Target, an ABM domain-containing protein from Botryosphaeriaceae: MSGVTVIAVITPKAEHKAVALEGFSRLAAEVEKNEPDCTVFRIHETEEGEFVIFQQYKTKAAWEAHQNSEYSKKARASSEAAGGLAKEPSVKVFSSTGTAGFGPR

Starting nanobody: QVQLVESGGGLVQAGGSLRLSCGASGTHSPFYGQGWYRQASGKQRELVASITSDGDTYYADSVKGRFTISRDNAKNTVYLQMNSLKPEDTAVYYCKALLFADGRLYSYWGQGTQVTVSS

In silico complex, binder last:
Amino acid sequence: MSGVTVIAVITPKAEHKAVALEGFSRLAAEVEKNEPDCTVFRIHETEEGEFVIFQQYKTKAAWEAHQNSEYSKKARASSEAAGGLAKEPSVKVFSSTGTAGFGPR
Amino acid sequence: QVQLVESGGGLVQAGGSLRLSCGASGTHSPFYGQGWYRQASGKQRELVASITSDGDTYYADSVKGRFTISRDNAKNTVYLQMNSLKPEDTAVYYCKALLFADGRLYSYWGQGTQVTVSS
């Protein structure tokens, strides 16, 4: 079973960006502490102000465990409760094509 | 089956107060968030106030300082204390609750309670 890569795109309203980034940082700290099978969890920002959370997990089960953790559920519920998103979140789950591109040098 | 029931609405003079309550039945699971939305005639439903399971609160700018959202210790009842009411606060007020099931976040809504503020 190959690893799983996940991209989540979260677009807060402009006035909520700083609060949203603090929330992502707290979530990342929980993941680093509790989820050794999550090998990458990085927050990126586009020039348009969208947050892109790039994630890698050793297995699909590890990604499912992440989704089921109380701290990740609370982070998602808090985002919904705040009404602070400009767009619905976008989540893509994918793996390598195996035939194109290259890894880190 | 989750059911949310609002109460406490009514007619009140401008400057008055009302307290809305939202009770829940049909689940033993704790909600991850609860809130109040309102819809004035001819307008879209808008967030008024919400509270997370950790106690963080969010308010629309138009109600900050006048409205207070709270929960009781049972965590299945949410309240909205509305002070210094204005005619612009006239709307149907809806309770919303957030629950996880099968790894998904679901929103549940009450049927609404009318609040009318006369000048």

The site is a mostly helical stretch of the target from E64 to A82, plus the loop residues G83 and E88. Its small A77, S78, A81 and A82 lie among the charged E70, K73, K74, R76 and E80. All structures and binding outcomes here are computational predictions, not measurements.

Numbering is sequential along each chain. At the outset, binder Y32 in CDR1 lies against target E70, K73, K74 and A77. CDR2 meets target K74, S78, A81 and A82, while CDR3 runs along K73 to A81, its K96 forming a salt bridge with E80. Each variant is built on and compared with the incumbent, the best design so far.

What happens with L98→F in CDR3?

Result: The variant ranks far lower and is dropped. Binder L98 rests against target A77, E80 and A81, but with phenylalanine no reliable complex emerges. The ring may be hard to accommodate among these particular neighbours.

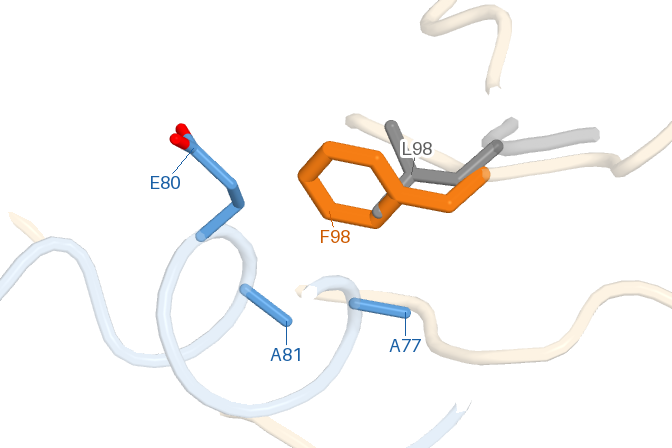
L98→F near target A77, E80 and A81, with the old side chain gray, the new one orange and target residues blue. Dashes in these pictures mark polar contacts in a single prediction; some don't hold up in repeat predictions, and the text doesn't count them.

How do T52→L in CDR2 and L105→W in CDR3 fare together?

Result: The pair is predicted to boost binding and becomes the incumbent. Binder T52 meets only target S78, whereas leucine spreads over K74, A77, S78 and A81. Binder L105 merely grazes the helix, while tryptophan lies against target K73 and R76, whose long carbon stems suit a broad ring. Binder D56 also gains a salt bridge to target K74. Better surface coverage is a plausible cause, though neither mutation can be credited alone.

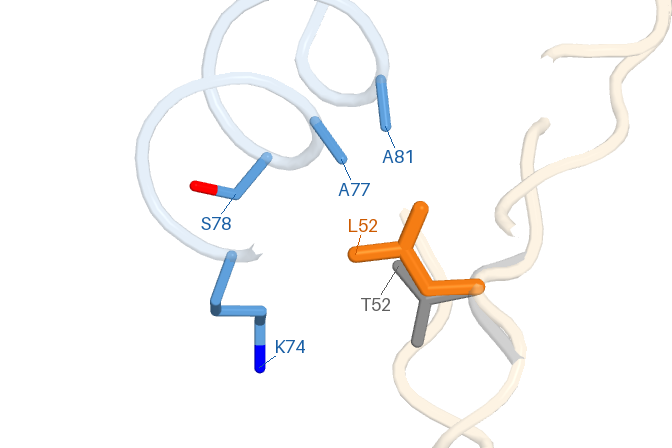
T52→L beside target K74, A77, S78 and A81, with the old binder laid onto the new pose.

What about G33→V in CDR1 combined with L98→F?

Result: This variant ranks higher, and both mutations are kept. Binder G33 has no lasting contact, but valine reaches target A77 and A81, a good match for their methyl groups. Position 98 shifts from target A77 and E80 to R76 and E80. Phenylalanine's opposite showing in the first variant suggests that its fit depends on the changes at 33, 52 or 105.

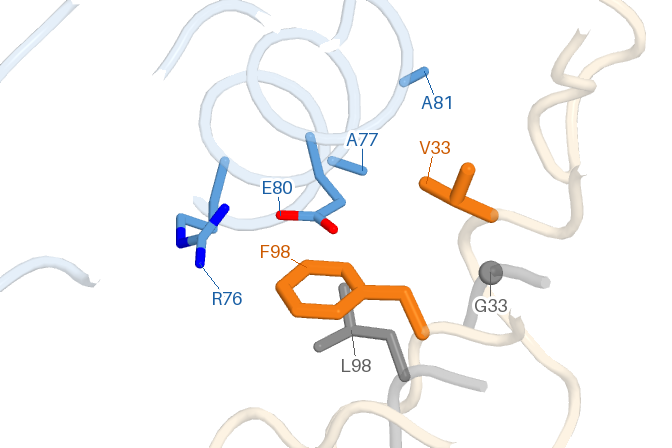
L98→F and G33→V with target R76, A77, E80 and A81.

What does F100→Y do in CDR3?

Result: It is predicted to be neutral, so F100 stays. Both rings lean on target K73, and tyrosine adds a hydrogen bond to target N68. An exposed bond like this may do little more than replace one with water.

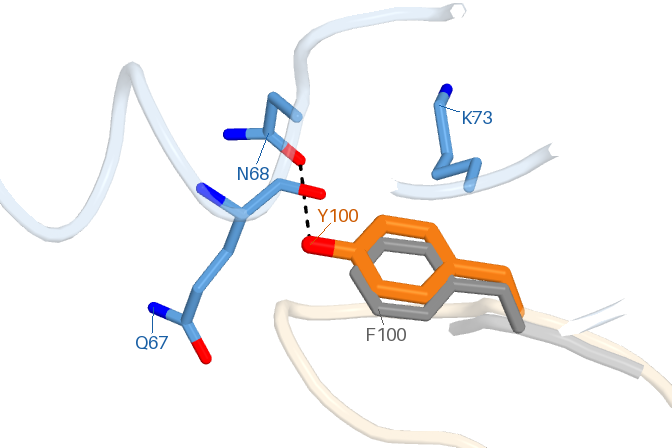
F100→Y near target Q67, N68 and K73.

Where do L52→Q and W105→D lead?

Result: They are expected to reduce affinity sharply and are discarded. Binder L52 covers the target patch around A77, and W105 covers K73 and R76; after the swap, the model finds no dependable binding position. Losing both nonpolar surfaces probably outweighs any attraction between aspartate and the target's positive charges.

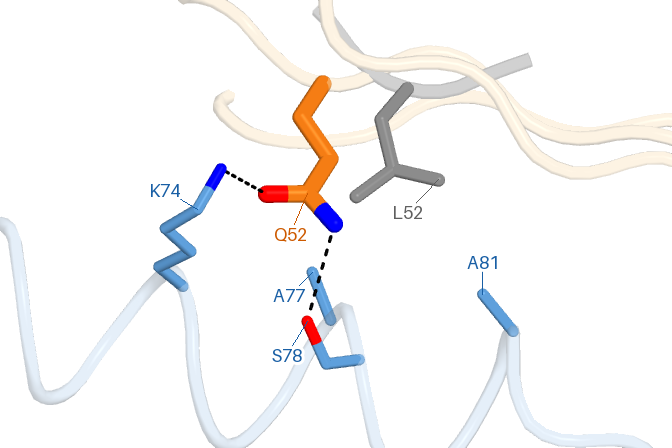
L52→Q at target K74, A77, S78 and A81.

How does G103→L in CDR3 compare?

Result: The mutation is predicted to be beneficial and joins the incumbent. Binder G103 only brushes target Q67, while leucine settles against E64 and Q67. It probably extends the interface by covering the carbon portions of these polar side chains.

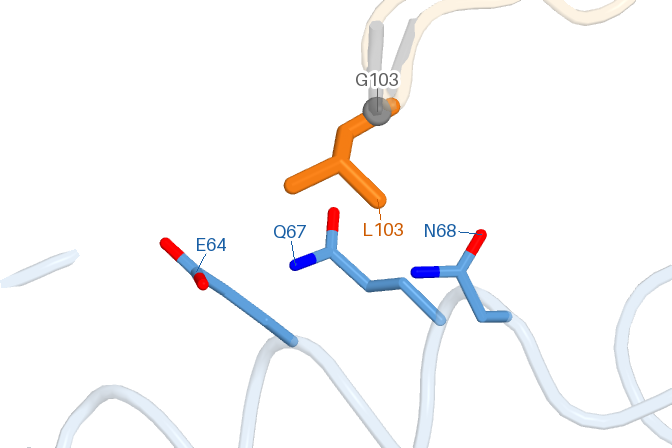
G103→L near target E64, Q67 and N68.

What follows from Y32→D in CDR1 with F98→A?

Result: The variant ranks lower and is set aside. Binder Y32 lies against and hydrogen-bonds to target K73, whereas aspartate just skims A77 and forms no salt bridge. Alanine gives up the hold F98 has on target R76 and E80. Either lost ring could account for the decline.

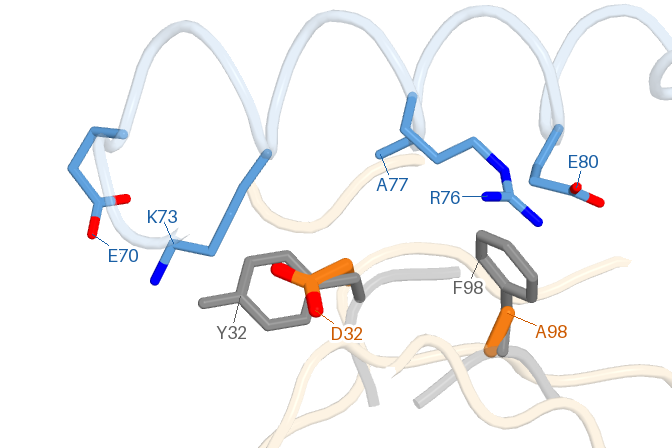
Y32→D and F98→A with target E70, K73, R76, A77 and E80.

What is the effect of S107→R in CDR3?

Result: It is expected to enhance affinity and is carried forward. Binder S107 makes no stable contact, but arginine reaches far enough to form salt bridges with target E80 and E88. These apparently outweigh the repulsion from nearby target R76. Binder K96 also comes to rest against E80.

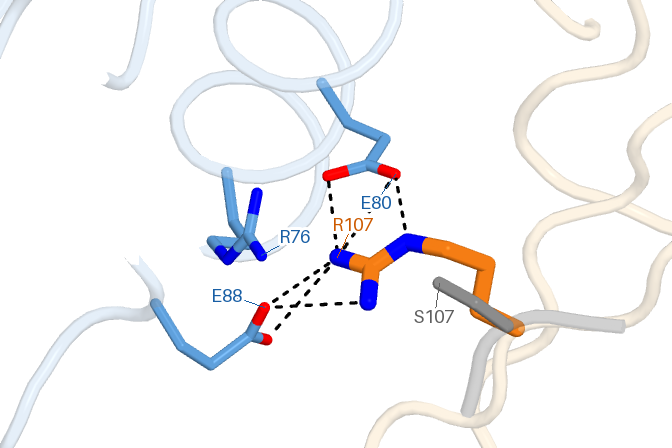
S107→R among target R76, E80 and E88.

How does the design respond to Y58→D in CDR2 plus F100→H?

Result: The pair is predicted to diminish binding, and the incumbent stands. Binder Y58 covers target A81 and A82, which aspartate leaves. Binder S50 also loses its hydrogen bond to the A81 backbone, and framework L47 parts from A82. Histidine still meets target K73, so the visible damage centres on the helix end, although a cost at 100 cannot be excluded.

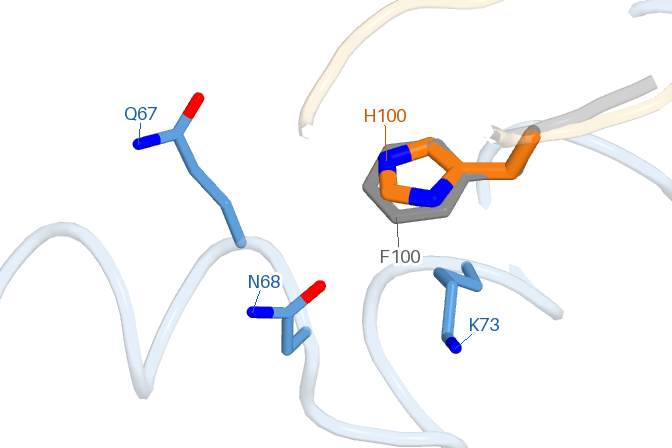
F100→H near target Q67, N68 and K73.

What does F98→A do on its own?

Result: It ranks far lower and is not kept. The binder's ring spans target R76 and E80, while alanine scarcely reaches E80. Binder L47 and K96 lose some packing too. This isolates F98 as a major support of the current interface, probably because it fills space that a methyl group cannot.

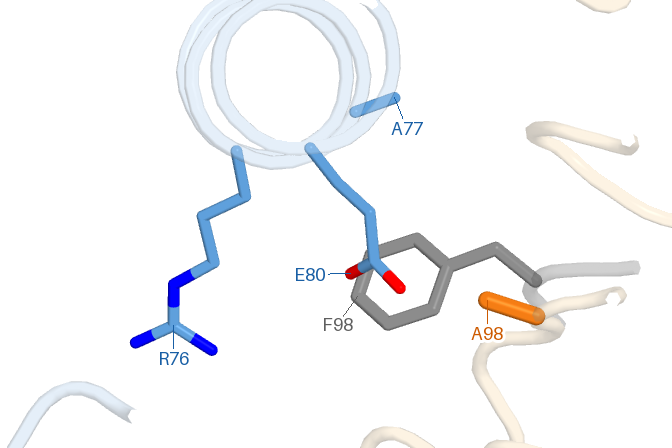
F98→A beside target R76, A77 and E80.

And D56→W in CDR2 with W105→Y?

Result: The combination is predicted to be strongly deleterious and is dropped. It removes binder D56, which pairs with target K74, and shrinks the ring lying on target K73 and R76. No credible complex is obtained, so lost charge pairing, added bulk and reduced coverage cannot be told apart.

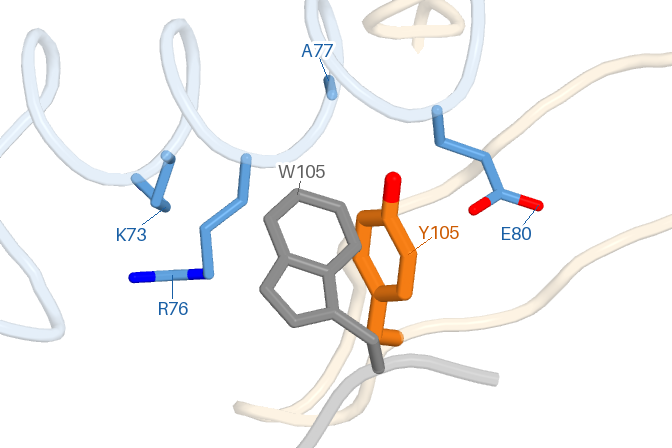
W105→Y near target K73, R76, A77 and E80.

What comes of F100→L?

Result: Affinity is expected to fall, so F100 remains. Leucine still touches target K73, but binder Y32 loses its hydrogen bond to that lysine and K96 packs less against target E80. Since tyrosine is tolerated here, a broad ring may hold K73 and its neighbours in place better.

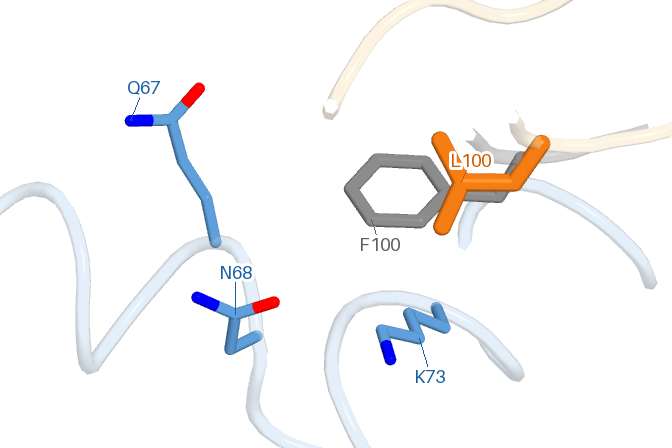
F100→L near target Q67, N68 and K73.

How do D56→Q and Y58→V perform in CDR2?

Result: The variant ranks about level, leaving the incumbent in place. The salt bridges from binder D56 and D54 to target K74 both disappear, and valine keeps target A81 but not A82. New contacts, from binder Y32 to target A77 and from K96 to the E80 backbone, may compensate. Neither the charge at 56 nor the ring at 58 seems essential.

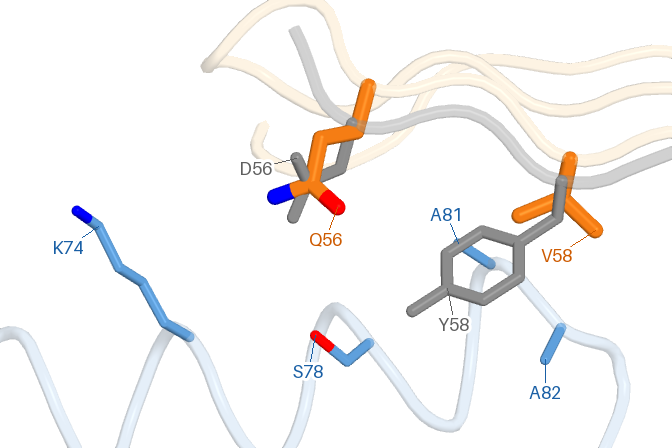
Y58→V and D56→Q with target K74, S78, A81 and A82.

What happens when L52→T accompanies F100→D?

Result: The pair is predicted to diminish binding greatly and is discarded. Threonine only grazes target A77 and A81, giving up most of the patch binder L52 covers. Aspartate trades the ring's contact with target K73 for a salt bridge to R76, while binder D56 loses its bridge to K74. The new charge pair appears a poor exchange for so much nonpolar contact.

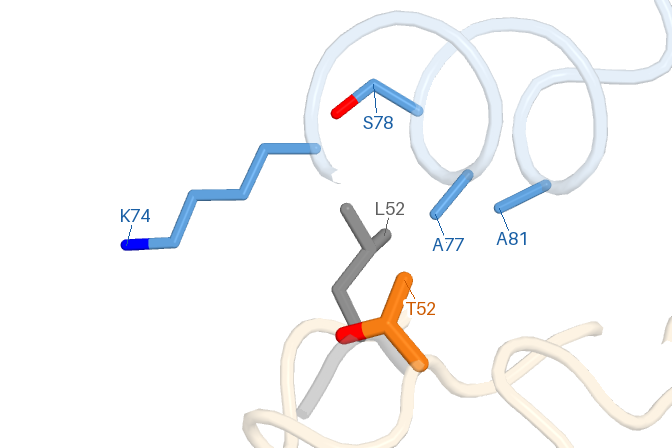
L52→T at target K74, A77, S78 and A81.

What about D56→E?

Result: The predicted effect is neutral, and D56 is retained. Either acid on the binder forms a salt bridge with target K74, whose flexible side chain presumably absorbs the difference in length.

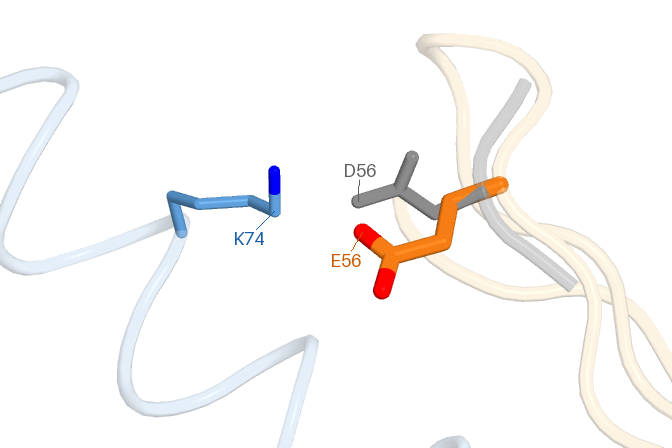
D56→E beside target K74.

How do Y32→F and F100→Y compare with the incumbent?

Result: They rank about the same and are not adopted. In the incumbent's current model, binder Y32 hydrogen-bonds to target E70 and K73; phenylalanine loses those bonds but lies against K73 and A77. Binder Y100 stays on target K73 and adds hydrogen bonds to N68 and the Q67 backbone. As F100→Y alone is also predicted to be neutral, the rings seem to matter more than their hydroxyls.

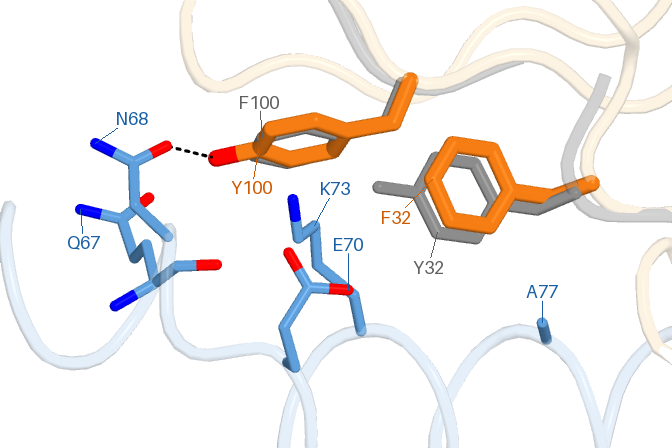
F100→Y and Y32→F with target Q67, N68, E70, K73 and A77.

What do F98→L and F100→V do together?

Result: They are expected to reduce affinity substantially, and the incumbent holds. Binder L98 leaves target R76 and hardly reaches E80, while V100 makes only glancing contact with K73. Binder Y32 also loses its hydrogen bond to K73. Hydrophobicity alone seems insufficient without the reach of the rings.

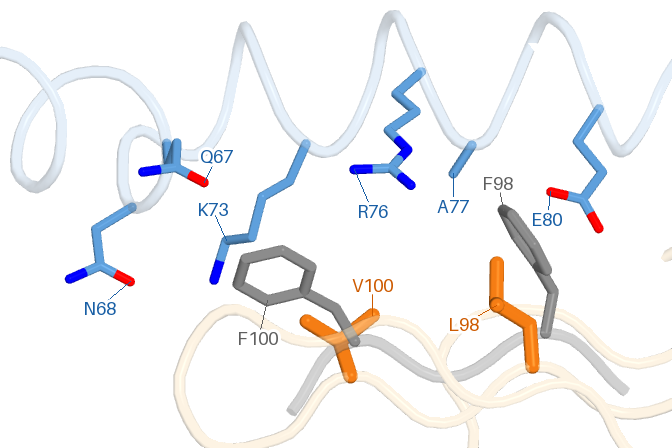
F98→L and F100→V with target Q67, N68, K73, R76, A77 and E80.

The best design overall carries G33→V, T52→L, L98→F, G103→L, L105→W and S107→R. It ranks far higher than the start, and its interface is modelled with confidence.

Final nanobody: QVQLVESGGGLVQAGGSLRLSCGASGTHSPFYVQGWYRQASGKQRELVASILSDGDTYYADSVKGRFTISRDNAKNTVYLQMNSLKPEDTAVYYCKAFLFADLRWYRYWGQGTQVTVSS

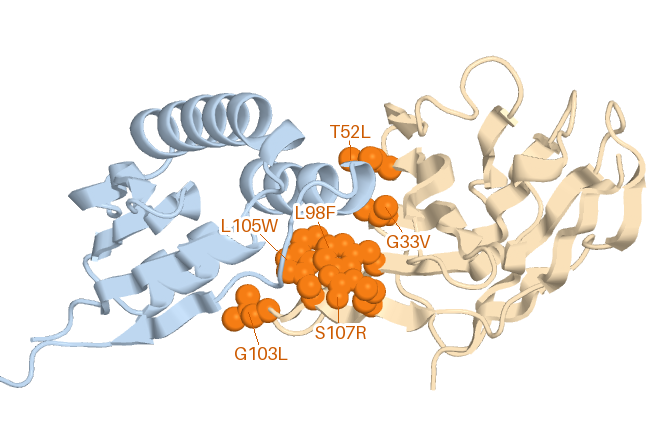
The whole final complex, with the target pale blue, the binder pale orange and side chains that differ from the start as orange spheres.

The predictions favor a binder that covers this target's helix with well-fitted nonpolar side chains. Binder V33 and L52 suit the small residues around target A77 and A81, and L103 extends coverage to E64 and Q67. Large rings suit the long charged side chains: F98 against target R76 and E80, W105 against K73 and R76, and phenylalanine or tyrosine at 32 and 100 against K73. F98 is favored only in the remodelled interface. Positive charge from binder K96 and R107 complements target E80, with R107 also reaching E88, while position 56 is more forgiving.

The predictions argue against shrinking F98 or replacing F100 with an aliphatic residue. Variants with polar residues at 52, or aspartate in place of an interface ring, also rank lower, though each carries a second mutation. Extra hydrogen bonds from position 100 bring no predicted gain.